# A minibinder against a Halobacteroidaceae TrkA-N domain protein

The target was a TrkA-N domain protein from Halobacteroidaceae.

Target sequence: MKEIIIIGVGRFGLSVAKELFKKGYEILAVDKDETRVQKVANYATYAVQADFTNEDIMERFEIDKFDIGIVGIGKSLYDNLVTTFVLNKFNVSHIVVKAKDKLQGELLKEIGADKVVYPERDIGIKMVEELNNRVLEY

Starting binder: QIPPLVIVIDEDLNIKFRPADAKSPDDWLSVKEVEKIYEALEKSGDTSAAGLFLLGAYEIYLAKQAQ

Here is the predicted structure of the unmutated complex.
């Protein structure tokens, strides 16, 4: 079974945690915010309140044991980039990162992201595809 | 069986644990409760990534208690 760390459990990260938990995955969910950690606590193996941009904290744990790292941090560009860099530095095998725009996504790939997702843009594109296939072609 | 936990780690590696379903934000596990969970985790032989993370957090917690 793939083992997953999710860093940043705002709206996107919480939804990811819930869906993965429903599928039976083991999840470590991390956020700096106490309220977000409390909300995710029942949808993760353990919920962690910590700042994972801090390399000293990351060095003390065997983070490379996680198969997948998911960075759901959206509000702070700095935290988003640094967390991605740290996951790559500590050898997390597959890194998926949320980005707002194409330039951020290009930077993330250069610092170690294996996949970049654009939740708002991607859902907008999929909505139009559904409309085109089912509604607009009438 | 190890219960679902919230683990709080500050910038100085001070660590606290509470149950995921705790009714109060001050409902921290005592040193004795933490020791029991640590012993259960060691006996389980759990090599999962989450289990190893908890073990590491535990060892840091107990080392700080001994200071």
């Amino acid at each position: 079974m793939k083992e997953i760390i999710i860093i940043g459990v705002g709206r996107f990260g919480l939804s990811v945690a819930k869906e993965l938990f429903k599928k039976g995955y083991e999840i470590l969910a991390v956020d700096k915010d106490e309220t977000r950690v409390q909300k995710v606590a029942n949808y993760a193996t353990y919920a962690v309140q910590a700042d994972f941009t801090n390399e000293d904290i990351m060095e003390r744990f065997e983070i490379d044991k996680f198969d997948i790292g998911i960075v759901g941090i959206g509000k702070s560009l700095y935290d988003n980039l640094v967390t991605t860099f740290v996951l790559n530095k500590f050898n997390v095998s597959h890194i998926v990162v949320k980005a707002k725009d194409k330039l951020q996504g290009e930077l993330l790939k250069e610092i170690g992201a294996d996949k970049v997702v654009y939740p708002e843009r991607d859902i907008g594109i999929k909505m139009v595809e559904e409309l085109n296939n089912r509604v607009l072609e009438y | 069986q190890i219960p679902p936990l919230v683990i709080v780690i500050d910038e100085d590696l001070n660590i606290k644990f509470r149950p995921a379903d705790a009714k109060s934000p001050d409902d921290w596990l005592s040193v004795k409760e933490v020791e029991k969970i640590y012993e259960a985790l060691e006996k389980s032989g759990d090599t999962s990534a989450a289990g190893l993370f908890l073990l590491g957090a535990y060892e840091i917690y107990l080392a700080k208690q001994a200071q």

Nothing was measured in a lab: every structure was predicted, and every effect was judged from the computed interface.

## The first strand and the second helix

Round 1 evaluated L5P, and the result was a looser predicted binder than the starting design. Leu5, in the binder's first strand, had rested against target Tyr46 and made a backbone hydrogen bond with target Ala47. Pro5 kept neither contact and only grazed Ala47. Proline has no amide hydrogen and restricts the backbone, so it probably disturbed the pairing of the binder's strand with the target's. The starting sequence remained the working design.

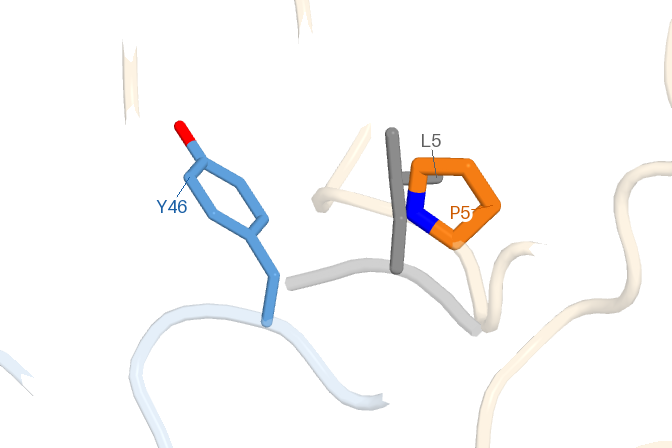
L5P beside target Tyr46, with the old side chain in gray, the new one in orange and the target residue in blue. Here and below, any dashes link polar atoms that lie close in one sampled model; the description keeps to bonds found in a majority of the models.

In round 2, the variant with V6L, S48G and A57V was predicted to perform worse against the target than the working design. Binder Leu6 reached target Gln38 as well as Val37, and binder Val57 stayed against target Phe61. However, removing the hydroxyl of binder Ser48 cost a hydrogen bond to target Glu26, and packing on target Ile57 and Phe52 thinned. No single substitution could be blamed, and the set was dropped.

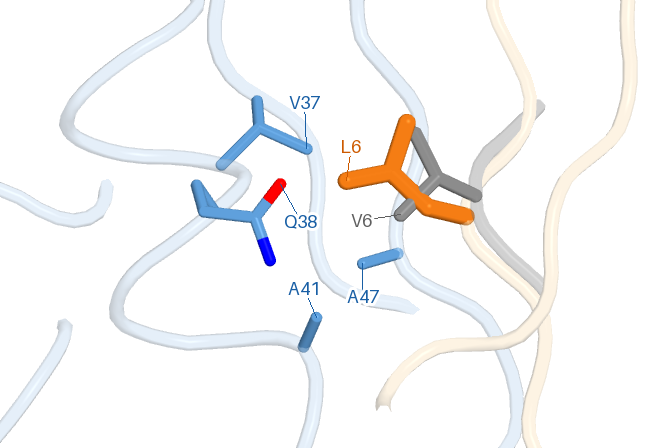
V6L with target Val37, Gln38, Ala41 and Ala47.

Per the model, binding after F53I in round 3 fell far below that of the working design. From the binder's second helix, Phe53 had spanned a hydrophobic patch of target Leu28, Val48, Phe52 and Phe61. Isoleucine picked up target Phe66 but let go of Val48 and Phe52, while binder Ile60 lost Phe61. The shorter, branched side chain probably could not fill the space left by the ring, and Phe53 stayed.

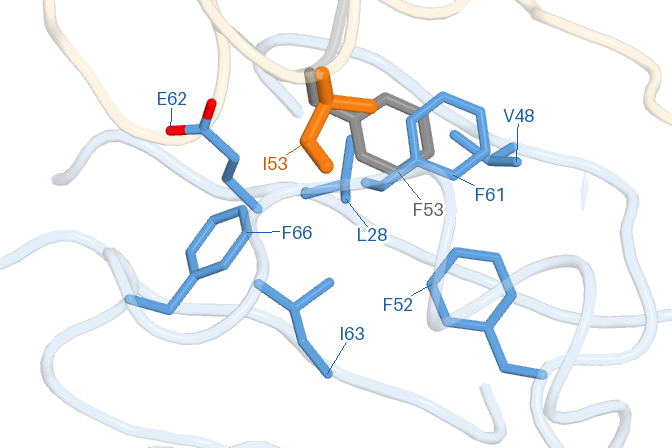
F53I among target Leu28, Val48, Phe52, Phe61 and Phe66.

Carrying A49N in round 4, the binder was expected to be far weaker than the working design. Ala49, at the start of its second helix, had nestled against target Glu3, Lys65 and Phe66, with a backbone hydrogen bond to Glu3. Asparagine kept all this and added hydrogen bonds to Glu3 and the Lys65 backbone, but binder Leu52 came off Lys65. The extra bulk may have unsettled the helix, although the contacts hardly explained so large a drop. Ala49 was retained.

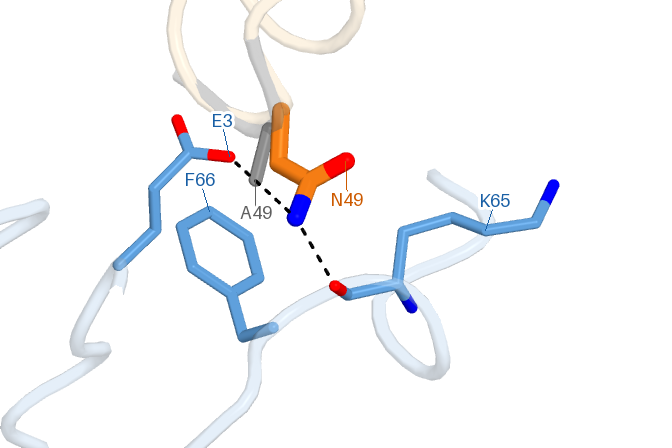
A49N with target Glu3, Lys65 and Phe66.

Round 5 evaluated I2N, A20H and A49L, giving a much looser predicted binder than the working design. In the binder's loops, Asn2 gave up the contact with target Tyr46, while His20 added packing and a hydrogen bond to target Asn42. Binder Leu49 kept alanine's partners, yet binder Leu52 again lost target Lys65. That echo of round 4 suggested crowding at position 49, though the other substitutions could have contributed. None was kept.

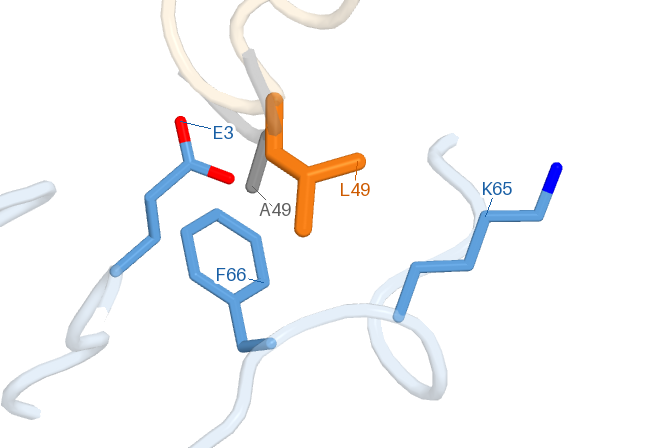
A49L with target Glu3, Lys65 and Phe66.

## Around the strands and the hydrophobic patch

Against the target, the E11D variant of round 6 performed on par with the working design in the prediction. Binder Glu11, in a loop, had only brushed target Asn54 and Ile57. The shorter aspartate lay near another negative charge, target Asp51, and the salt bridge from binder Arg18 to target Glu34 disappeared. Neither change appeared to matter much, and the substitution was not adopted.

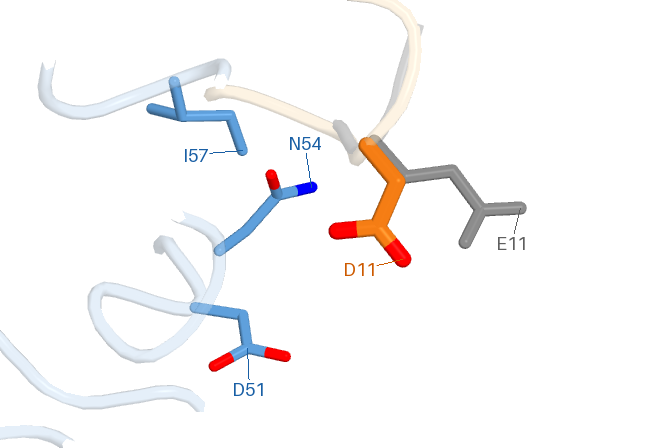
E11D near target Asp51, Asn54 and Ile57.

Modelled binding after F53M in round 7 moved downward relative to the working design. Methionine still reached target Leu28, Val48 and Phe61, but missed Phe52. Binder Ser48 also lost its hydrogen bond to target Glu26, and binder Ala50 its contact with target Thr45. A long, flexible hydrophobic chain apparently imitated the ring better than isoleucine had, though only in part. Phe53 stayed.

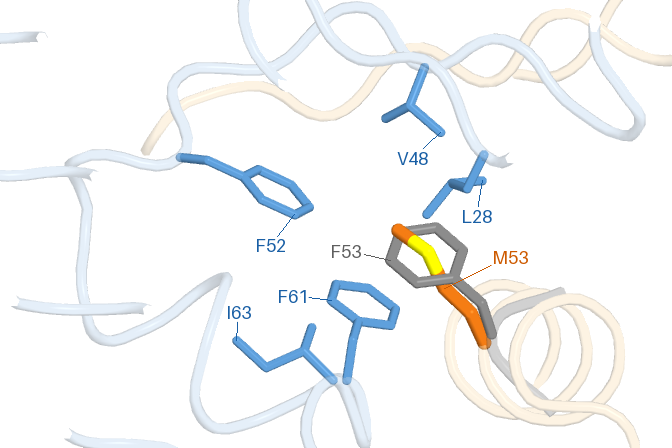
F53M among target Leu28, Val48, Phe52, Phe61 and Ile63.

With V6A, L13Y and G51H in round 8, the binder was predicted to be weaker than the working design. Tyr13, on its second strand, added target Phe61 to existing contacts with Ile57 and Arg60, and binder His51 gained packing and a hydrogen bond to target Tyr46. Against that, binder Ala6 scarcely reached target Val37, and binder Asp46 approached the like-charged target Glu26. These costs may have outweighed the gains, but the effects could not be separated, and all three substitutions were discarded.

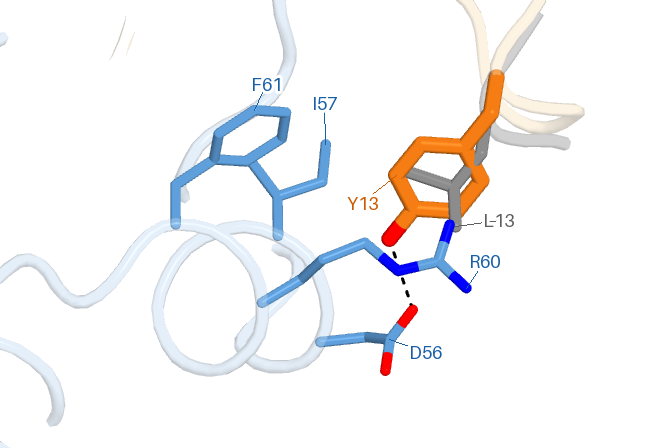
L13Y with target Asp56, Ile57, Arg60 and Phe61.

Under evaluation in round 9 were I7E, A20G and A57N, and the computed binding was far looser than the working design's. The model could not place this binder reliably, so its new contacts were unknown. Binder Ile7 had lain against target Tyr46 and Val48 while pairing with the backbone of Ala47 and Gln49. Binder Ala20 and Ala57 had touched target Ala41 and Phe61, respectively. Putting polar groups into nonpolar contacts while loosening a loop plausibly undid the fit. The set was dropped.

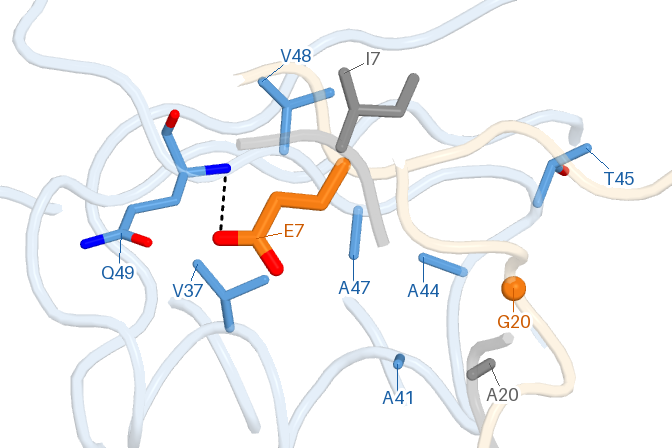
I7E and A20G with target Val37, Ala41, Ala47, Val48 and Gln49.

## The interface rim and the helices

In round 10, the variant with P25L, E42K and G56A was predicted to perform better against the target than the working design. Binder Pro25, in a loop, had only skimmed target Glu34, whereas leucine lay against both Glu34 and Gln38. Binder Ala56 set a methyl group on target Phe61, which glycine had hardly reached, and alanine also generally suits a helix better. Binder position 42 made no lasting contact in either form. The added packing was a likely reason for the gain, though no substitution was isolated. All three entered the working design.

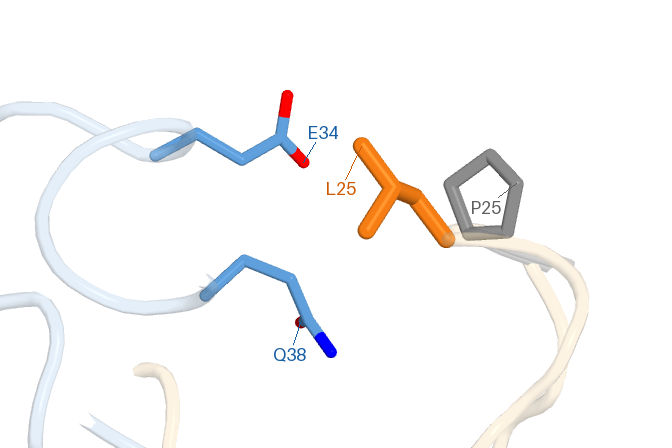
P25L beside target Glu34 and Gln38.

Per the model, binding after A50N in round 11 moved neither up nor down from the new working design. Binder Asn50 kept alanine's contacts with target Thr45 and Tyr46, reached Phe66 and formed hydrogen bonds to Glu3. Meanwhile, the bond from binder Ser48 to target Glu26 was lost. This looked like an even trade of polar contacts, and Ala50 stayed.

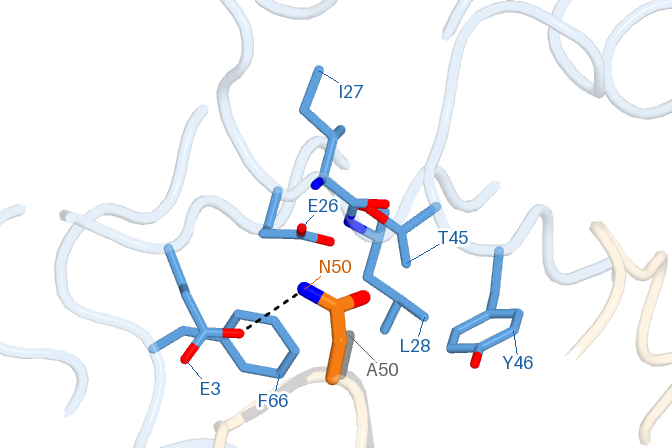
A50N with target Glu3, Glu26, Thr45, Tyr46 and Phe66.

Carrying K36R in round 12, the binder was expected to be no different in strength from the working design. The substitution preserved a positive charge on the binder's first helix, where neither side chain engaged the target. Binder Ile9 picked up contact with target Ile57 to no evident benefit, and Lys36 was retained.

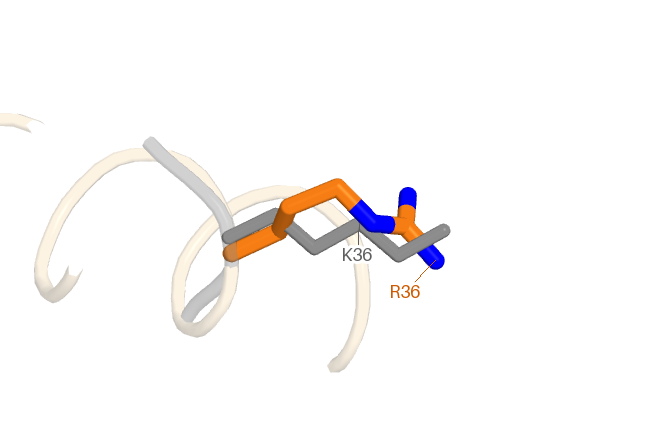
K36R, with no target residue close enough to be drawn.

Round 13 evaluated F53K, and the result was a far looser predicted binder than the working design. Lysine left target Leu28, Val48 and Phe52, instead hydrogen bonding to the backbone of target Phe61 and Glu62, near the positive charge of target Lys65. Binder Ala56 and Ile60 both came off Phe61. The new bonds apparently could not pay for the lost hydrophobic packing, and the substitution was rejected.

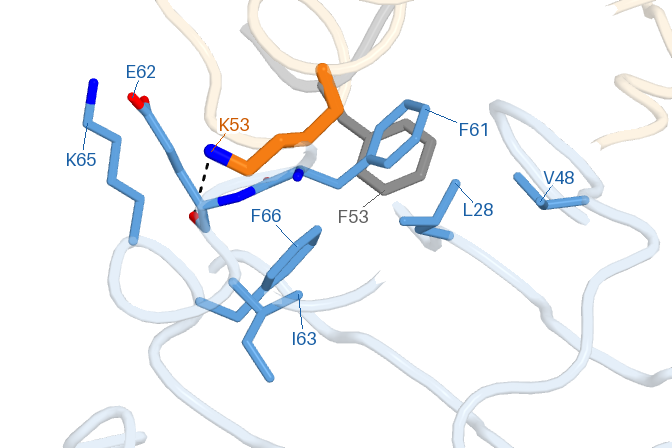
F53K among target Leu28, Val48, Phe61, Glu62, Lys65 and Phe66.

## Behind and along the helical contact

Against the target, the round 14 variant with D26N, I37L and L62F performed better than the working design in the prediction. These binder positions lay in a loop, the first helix and the second helix, respectively, and none held a contact with the target before or after. The contacts therefore offered no explanation, although an effect on the binder's own fold was possible. The three were carried forward together.

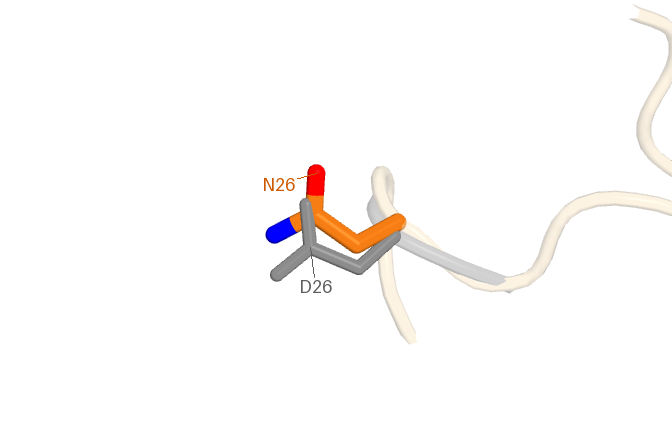
D26N, with no target residue near enough to appear.

Round 15 brought A50N to the updated working design, and modelled binding moved neither up nor down. As in round 11, asparagine gained hydrogen bonds to target Glu3 and contact with Phe66, while binder Ser48 let go of target Glu26. Ala50 again stayed.

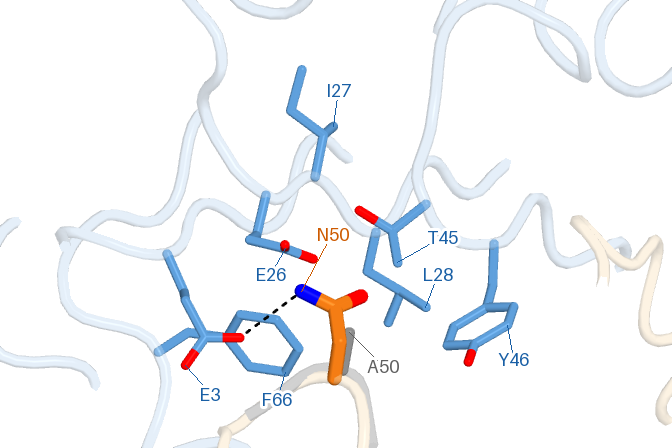
A50N beside target Glu3, Glu26, Thr45, Tyr46 and Phe66.

With Y58F in round 16, the binder was predicted to be stronger than the working design. The substitution removed a hydroxyl from the binder's second helix, at a position where neither ring steadily touched the target. The only contact gained was between binder Leu5 and target Tyr46, one also seen in the starting design. The benefit was therefore probably indirect, perhaps through packing within the binder. Phe58 joined the working design.

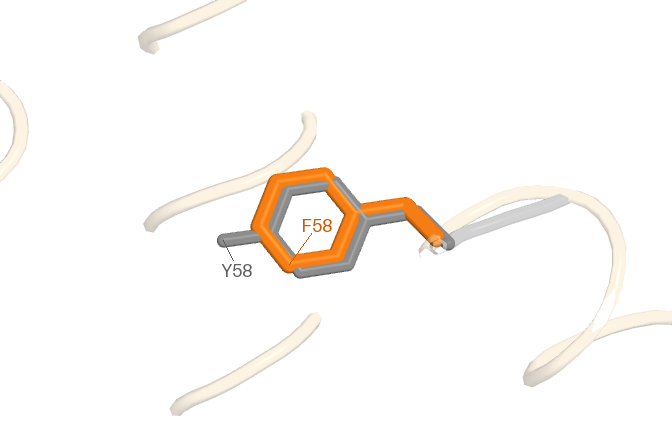
Y58F, with no target residue within drawing range.

Round 17 evaluated V6A, A49R and A57V, yielding a much looser predicted binder than the working design. Binder Arg49 formed salt bridges with target Glu3 and Asp67 but lost Phe66, and binder Leu52 once more left target Lys65. Binder Ala6 lost its hold on target Val37, while binder Val57 still met target Phe61. Crowding at position 49 again fitted the result, although both other substitutions had also appeared in poorer variants. None was adopted.

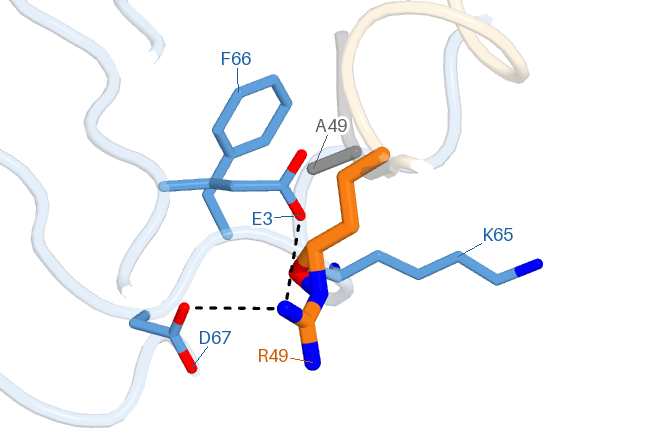
A49R with target Glu3, Lys65, Phe66 and Asp67.

## The whole interface

The best design was the one from round 16, carrying P25L, D26N, I37L, E42K, G56A, Y58F and L62F. It was predicted to bind far better than the starting design, and its interface was modelled with confidence.

Final binder: QIPPLVIVIDEDLNIKFRPADAKSLNDWLSVKEVEKLYEALKKSGDTSAAGLFLLAAFEIYFAKQAQ

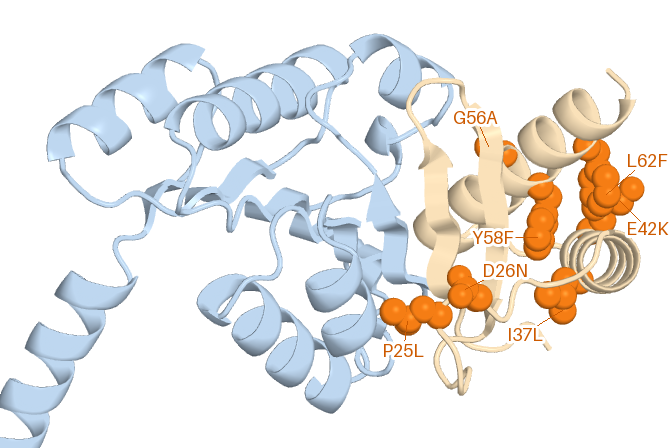
The final complex, with the target in pale blue, the binder in pale orange and the side chains that differ from the start as orange spheres.

The predictions favored a binder that paired a strand with the target's backbone at Ala47 and Gln49. Binder Leu5, Val6, Ile7 and Ile9 supplied hydrophobic side chains to cover target Val37, Tyr46, Val48 and Phe61. Proline at binder position 5 was disfavored, as were the combinations that resized Val6 or put a charge at position 7.

On the binder's second helix, the predictions favored phenylalanine at position 53, spanning target Leu28, Val48, Phe52 and Phe61. Methionine was worse there, and isoleucine and lysine far worse. Binder position 49 did best as a small alanine against target Glu3, Lys65 and Phe66. Every variant with a larger residue there fared far worse, even with added hydrogen bonds or salt bridges, though only asparagine was tested alone. Neighboring position 50 accepted either alanine or asparagine.

The predicted gains came with this core left intact. One combination added nonpolar packing at the rim, with binder Leu25 on target Glu34 and Gln38 and binder Ala56 on target Phe61. The other gains involved positions away from the target, of which only Y58F was isolated. Overall, the predictions favored preserving a close hydrophobic fit over adding polar contacts at its expense.